# Substitutions in a minibinder against a Burkholderiales pilus formation protein

The target is the pilus formation protein N-terminal domain-containing protein from Burkholderiales.

Target sequence: MLAFGAPAGAQVGVRNFPSDALRATMVVVQPPEIRMDGRTMRLSPGARIFGTTNTVVLSASLVGQELTVNFVADGLGHAHQVWILTPAEAAEKRPRAGDQRNWRTSADGAN

Starting binder sequence: SMSLLEWLRFLAQQLIDLVDEETFREIMRELYRKQREYIRKNFGDVSEEQFDRVAKEAFREVKEERAQ

Folding the sequences together gives this model.
């Protein structure tokens, strides 16, 4: 006499993100040019930016704002999917774009 | 620097699979009204009518490219 009920698992408004998505502070400079953690990057053609309600947000509407995001880059290193995070979503710890550079640091220390 | 047409084509690429032409132009009109100073700084004095005409052209060009 065992009943199995699925736990009410999903919090409303907390999205699942790809496991390879990275955290950054994004600034839209002039589409397609953005910065992620202060480093120049580009949005891919057709890149999607999702707001906190998971609706598509136009990149040009975001010019000059600092936004906490999770993002996935394409094979050319352009941001292809970007999610503007709620505070609850930002509480999740996730690797940052800058942390990816740290493991590749050259020992010569040039520049 | 990007021309206005090149810039609006990039924005159309972001929305091409989500909206029709009429909706894209409505979004671009709203963008123009909210971002007049940014647009003037980057593209010069462009009237709302001129902006809308280039937005229509940009959307149609992207649509035609996707059809091929």
């Amino acid at each position: 006499m065992l009943a199995f009920g699925a736990p009410a698992g999903a919090q409303v408004g907390v999205r699942n993100f790809p496991s390879d998505a990275l955290r950054a502070t994004m600034v839209v400079v002039q589409p397609p040019e953005i910065r992620m953690d202060g480093r120049t990057m580009r949005l891919s053609p057709g890149a999607r930016i999702f707001g906190t309600t998971n609706t598509v947000v136009l990149s040009a509407s975001l010019v000059g704002q600092e936004l906490t995001v999770n993002f996935v880059a394409d094979g050319l290193g352009h941001a292809h999917q970007v999610w503007i995070l709620t505070p609850a979503e930002a509480a999740e710890k996730r690797p940052r774009a800058g942390d990816q550079r740290n493991w590749r640091t050259s020992a010569d220390g040039a520049n | 620097s990007m021309s206005l047409l090149e810039w609006l084509r990039f924005l159309a690429q972001q929305l091409i699979d989500l909206v029709d032409e009429e909706t894209f132009r409505e979004i671009m009109r709203e963008l123009y009204r909210k971002q007049r100073e940014y647009i003037r700084k980057n593209f010069g004095d462009v009237s709302e009518e001129q902006f809308d005409r280039v937005a229509k052209e940009a959307f149609r060009e992207v649509k035609e490219e996707r059809a091929q």

Every structure and every effect on binding described here comes from computation, not from experiment.

## 1. Q14Y

Q: Gln14, in the binder's first helix, hydrogen-bonds to the target's Ser59 and the backbone of its Ala47. Is the Q14Y variant predicted to bind better, worse or the same as the starting design, our current lead?

A: Far worse. The model cannot place this variant reliably on the target. A rigid tyrosine ring probably cannot put a polar group where the glutamine's tip sits.

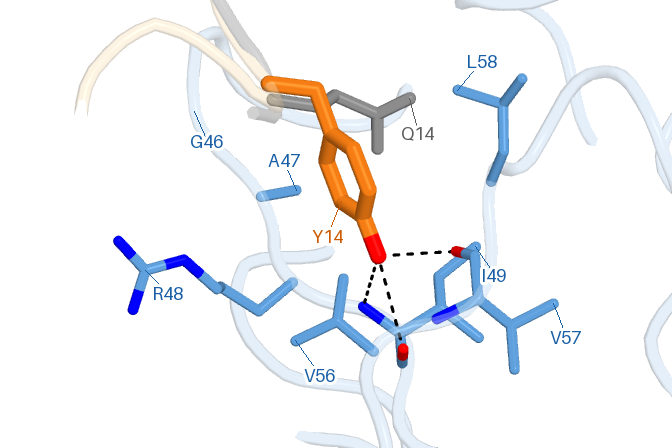
Q14Y near target Ala47, Arg48 and Leu58, with the old side chain in gray, the new one in orange and target residues in blue. Throughout, dashed lines are the polar contacts of just the one model drawn; only those that persist from model to model count as bonds in the text.

## 2. Q14L

Q: With Q14L replacing that same hydrogen-bonding glutamine, would the binder be expected to hold the target more firmly?

A: No, far less firmly, and no dependable bound structure emerges. Leucine is close to glutamine in size, but its side chain cannot hydrogen-bond, which likely leaves the target's polar groups here without a partner.

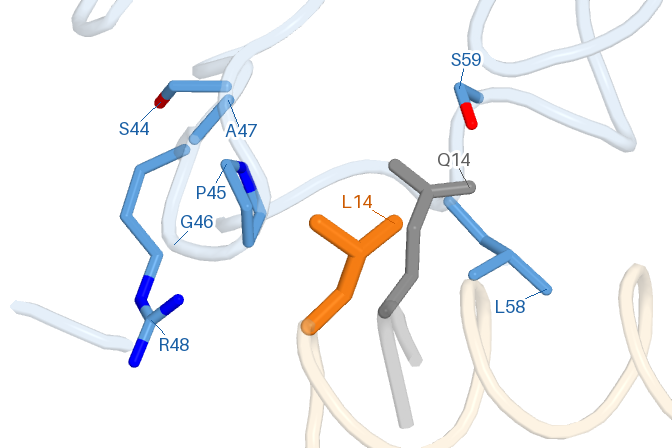
Q14L with target Gly46, Ala47 and Ser59.

## 3. L11K

Q: Leu11, in the binder's first helix, rests against target Pro31, Leu58 and Ala60. Is the binder predicted to be worse after L11K than the current lead?

A: Yes, it is predicted to bind far worse, and its position on the target becomes uncertain. Lysine would bring a charge into a nonpolar patch that probably offers nothing to repay the loss of surrounding water.

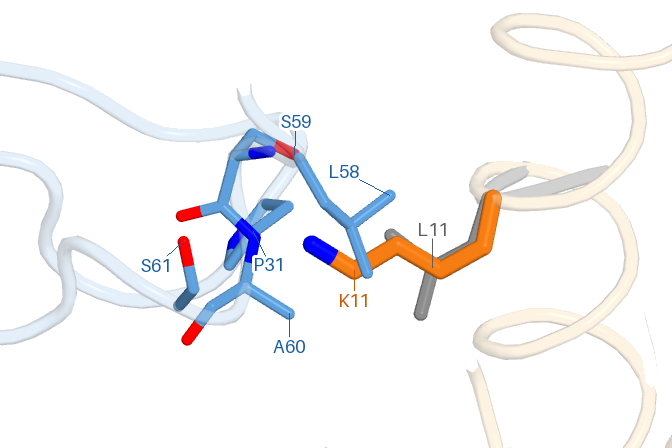
L11K laid onto the earlier design's pose, beside target Pro31, Leu58 and Ala60.

## 4. L11W

Q: L11W puts tryptophan in place of the leucine that meets target Pro31, Leu58 and Ala60. Is computed binding better, worse or the same?

A: Far worse, with no trustworthy model of the complex. Being hydrophobic is apparently not enough here, and the broad indole ring may not fit the space leucine fills.

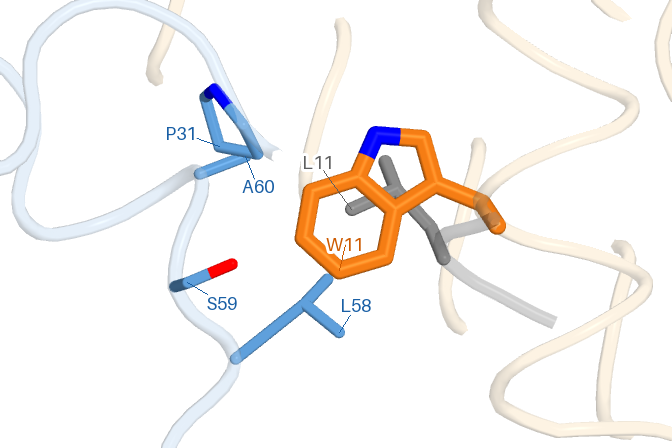
L11W with target Pro31, Leu58 and Ala60.

## 5. F10L

Q: Phe10, also in the binder's first helix, lies against target Pro31, Pro32 and Leu43. Would F10L give a firmer predicted hold?

A: No, a weaker one, and the binding arrangement is left unresolved. Aromatic rings stack well against prolines, and the smaller leucine probably covers less of this surface.

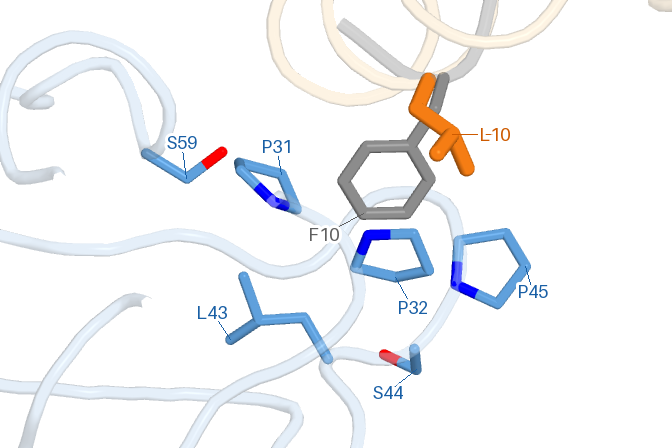
F10L superimposed on the earlier design's pose, beside target Pro31, Pro32 and Leu43.

## 6. L15Y

Q: Leu15, near the end of the binder's first helix, touches target Leu58. Does L15Y make this a worse binder in the model?

A: Yes, far worse. The prediction does not settle on a credible complex. A flat ring with a polar tip may be a poor substitute for the snug fit of two leucines.

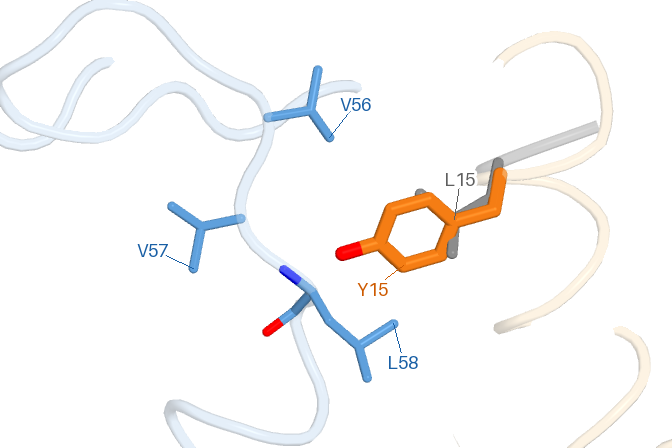
L15Y with target Val56, Val57 and Leu58.

## 7. I27D

Q: Ile27, in the binder's second helix, only grazes target Leu58. Is the I27D variant predicted to be better, worse or the same as the current lead?

A: About the same. Asp27 makes no lasting contact with the target. The position seems peripheral enough to take a charge, presumably because water can reach it. The substitution is not kept.

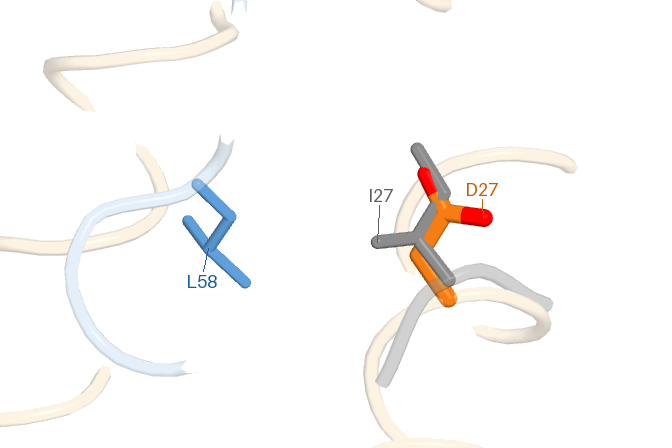
I27D with target Leu58.

## 8. L15W

Q: If L15W replaced the binder leucine that sits against target Leu58, would the modelled grip be firmer?

A: No, it would be less firm, and the variant's placement is unreliable. Both aromatic residues appear to suit this spot less well than leucine. Tryptophan is larger than tyrosine yet costs less, so bulk alone does not explain the losses.

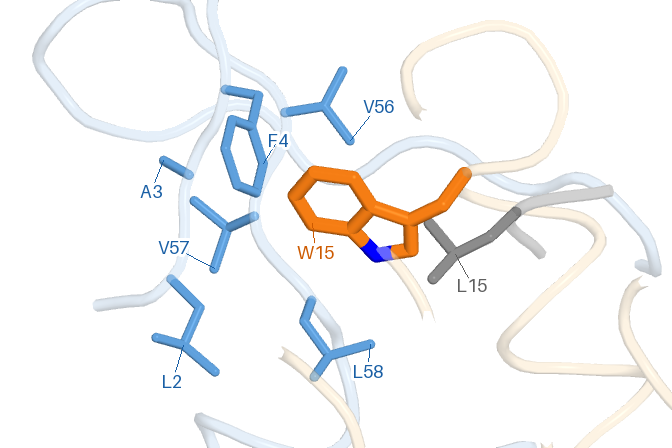
L15W with target Val56, Val57 and Leu58, as well as Leu2, Ala3 and Phe4.

## 9. Q14W

Q: Q14W removes the binder glutamine that links target Ala47 and Ser59. Is the result predicted to be a worse binder?

A: Yes, a far worse one, with no convincing fit to the target. Tryptophan can donate a hydrogen bond, but its large ring probably cannot reproduce the reach and direction of a slender polar side chain.

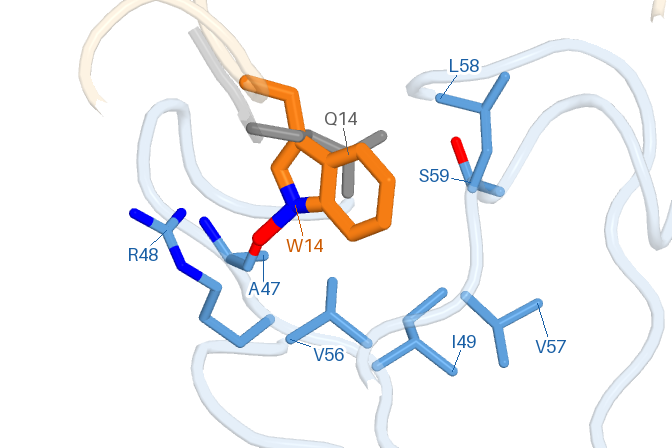
Q14W with target Ala47, Arg48, Leu58 and Ser59.

## 10. L31I

Q: Leu31, in the binder's second helix, presses against target Ala60. Does L31I leave predicted binding better, worse or the same?

A: Worse, and the model is unsure how the proteins meet. Isoleucine has the same atoms as leucine but branches nearer the backbone, which may spoil the contact with Ala60 or the packing of the binder's own helices.

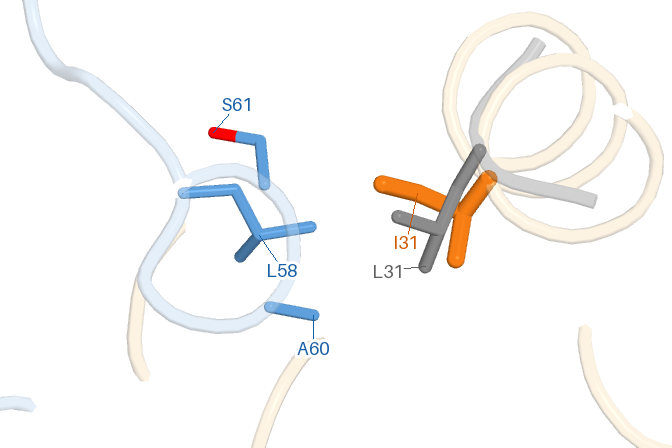
L31I with target Leu58, Ala60 and Ser61.

## 11. F10P

Q: Would the binder be expected to hold on more firmly with F10P, which replaces the ring lying on target Pro31, Pro32 and Leu43?

A: No, less firmly, and no clear binding mode is found. Like leucine, proline gives up the aromatic surface, which is the likely shared cause. It also lacks the backbone NH that a helix uses for hydrogen bonding.

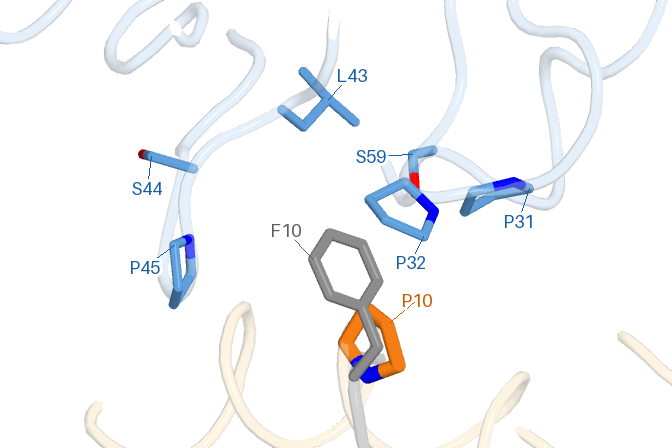
F10P with target Pro31, Pro32 and Leu43.

## 12. Q14E

Q: Q14E turns the binder's amide, hydrogen-bonded to target Ala47 and Ser59, into a carboxylate. Is predicted binding worse than for the current lead?

A: No, it is far better. Glu14 gives up the bond to Ala47 but hydrogen-bonds to both the backbone and the side chain of Ser59, and nestles against that residue.

Glutamate keeps glutamine's length, and its charged oxygens are strong acceptors, likely well matched to the serine's backbone NH and hydroxyl. This variant becomes the current lead.

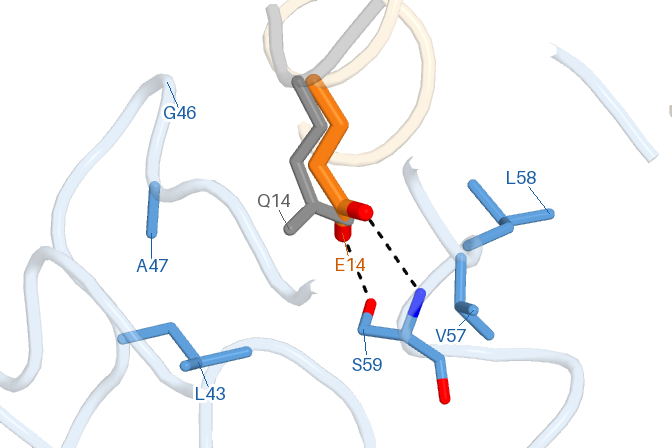
Q14E with target Ala47, Leu58 and Ser59.

## 13. E14N

Q: The binder's Glu14 now engages the backbone and side chain of target Ser59. Is E14N predicted to be better, worse or the same as the current lead?

A: Far worse, and the complex can no longer be modelled with confidence. Asparagine is neutral and one carbon shorter. Since neutral glutamine does support a bound structure, the shorter reach probably adds to the cost of losing the charge.

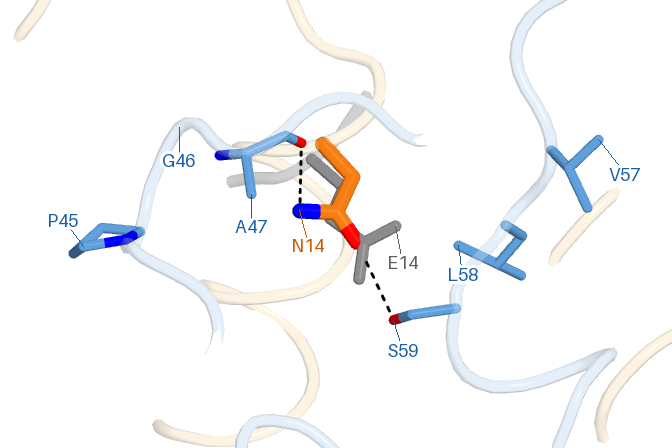
E14N with target Ala47, Leu58 and Ser59.

## 14. N42R

Q: Asn42, in the binder's second helix, just brushes target Gln30. Would adding N42R to the current lead give a firmer computed hold?

A: Yes, a firmer one. Arg42 itself has no stable contact with the target, but hydrogen bonds appear elsewhere, from the backbone of binder Glu14 to target Arg48 and from binder Tyr38 to target Gln30.

The effect seems indirect. Arginine favors helices more than asparagine does and may steady the stretch carrying Tyr38, though the contacts do not establish this. The current lead now carries Q14E and N42R.

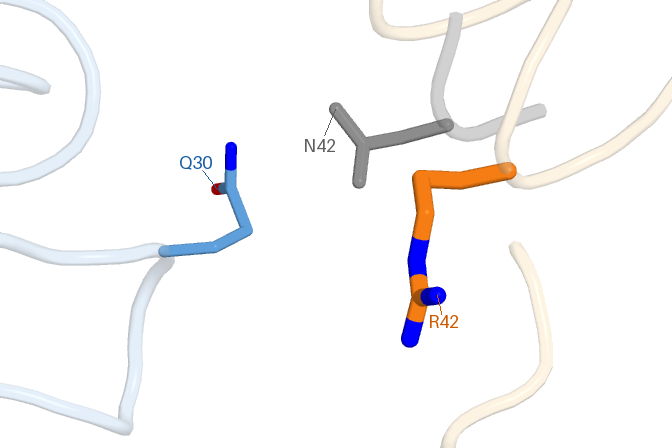
N42R with target Gln30.

## 15. L11I

Q: In the current lead, Leu11 still sits against target Pro31, Leu58 and Ala60. Is the binder predicted to be worse after L11I?

A: Yes, far worse. Ile11 loses Pro31 and only skims Leu58 and Ala60. Binder Met28 also loses its contact with target Leu58, and binder Tyr38 its hydrogen bond to target Gln30.

Taken with lysine and tryptophan, this suggests that the site needs leucine's particular shape, and that a poor fit here unsettles the second helix too.

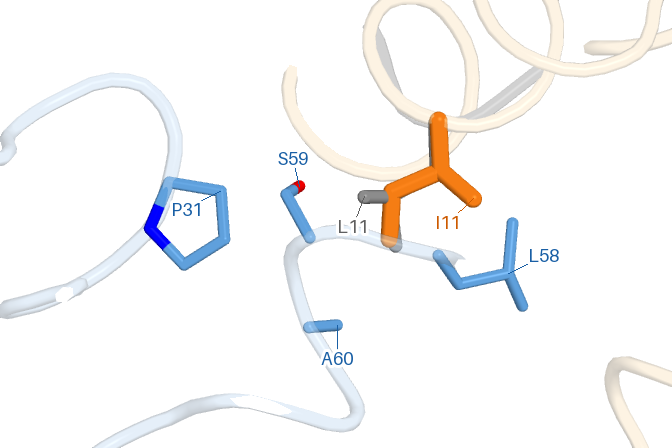
L11I with target Pro31, Leu58 and Ala60.

## 16. E14D

Q: Binder Glu14 holds target Ser59, while its backbone hydrogen-bonds to target Arg48. Is modelled binding better, worse or the same with E14D?

A: Far worse, with no reliable docking arrangement. Aspartate keeps the negative charge but is one carbon shorter, so charge alone is not enough. As with asparagine, the side chain probably falls short of Ser59.

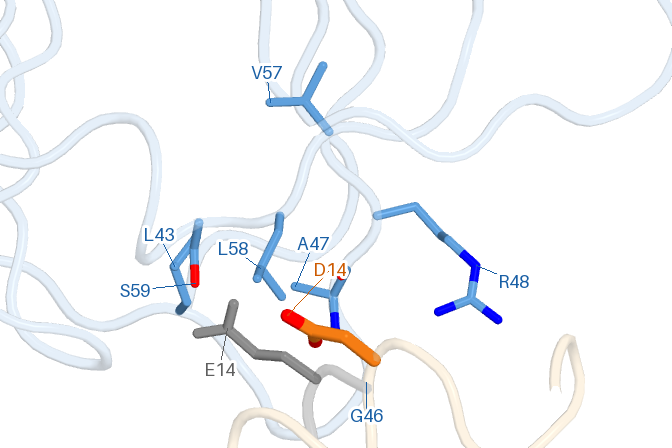
E14D with target Arg48, Leu58 and Ser59.

## 17. L15R

Q: Binder Leu15 still rests on target Leu58. Would L15R be expected to hold the target more firmly than the current lead does?

A: No, far less firmly. Arg15 hydrogen-bonds to the backbone of target Val56, but the packing on Leu58 is gone. Binder Phe10 also loses contact with target Ser44, and the bond from binder Tyr38 to target Gln30 disappears.

The new hydrogen bond apparently cannot make up for these losses. As with the aromatic substitutions, leucine's compact nonpolar shape seems to be what is missing.

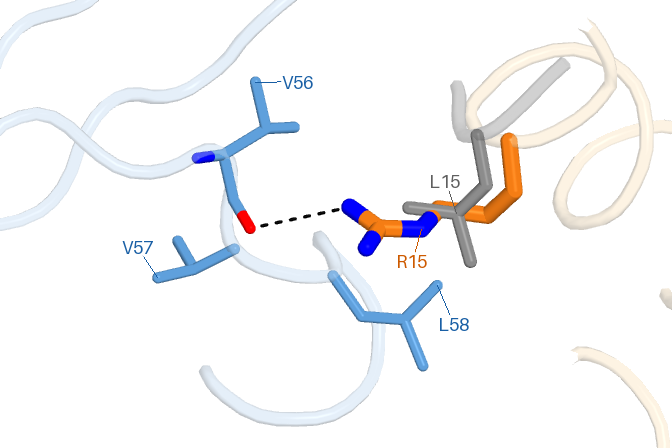
L15R with target Val56, Val57 and Leu58.

## What the predictions favor

The best design carries Q14E and N42R. It is predicted to bind far better than the starting design, and its interface is modelled with confidence.

Final binder sequence: SMSLLEWLRFLAQELIDLVDEETFREIMRELYRKQREYIRKRFGDVSEEQFDRVAKEAFREVKEERAQ

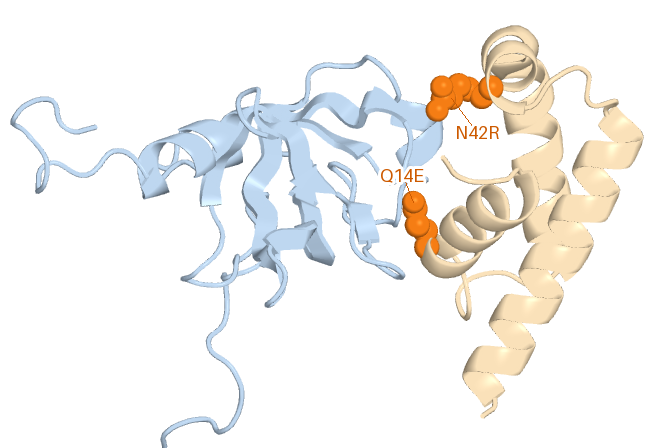
The whole final complex, with the target in pale blue, the binder in pale orange and the side chains that differ from the start as orange spheres.

The predictions favor a closely fitted nonpolar surface around a precisely placed acidic side chain. Binder position 14 does best with glutamate, which has both the length and the acceptor oxygens to engage target Ser59. Glutamine is a distant second, and shorter, aromatic or purely nonpolar residues fare far worse.

Nearby, the binder's Phe10 covers target Pro31, Pro32 and Leu43 through Pro45, and an aromatic ring seems to suit that surface. Leucine is favored at binder position 11 against target Pro31, Leu58 and Ala60, at position 15 against Leu58, and at position 31 against Ala60. The predictions argue against large rings or positive charges at 11 and 15, and against even isoleucine at 11 and 31.

At the margins, binder position 27 tolerates aspartate, and arginine at 42 improves predicted binding without a steady target contact of its own. Other contacts go untested, including binder Leu18 on target Arg48 and Val56, binder Met28 on target Leu58, and binder Tyr38 with target Gln30. The binder's Arg66 lies near the like charge of target Arg48, a possible liability that is also untested.

Overall, the models point to keeping Phe10 and the leucines at 11, 15 and 31, with glutamate at 14 and arginine at 42, and to caution with even conservative substitutions in the center of the interface.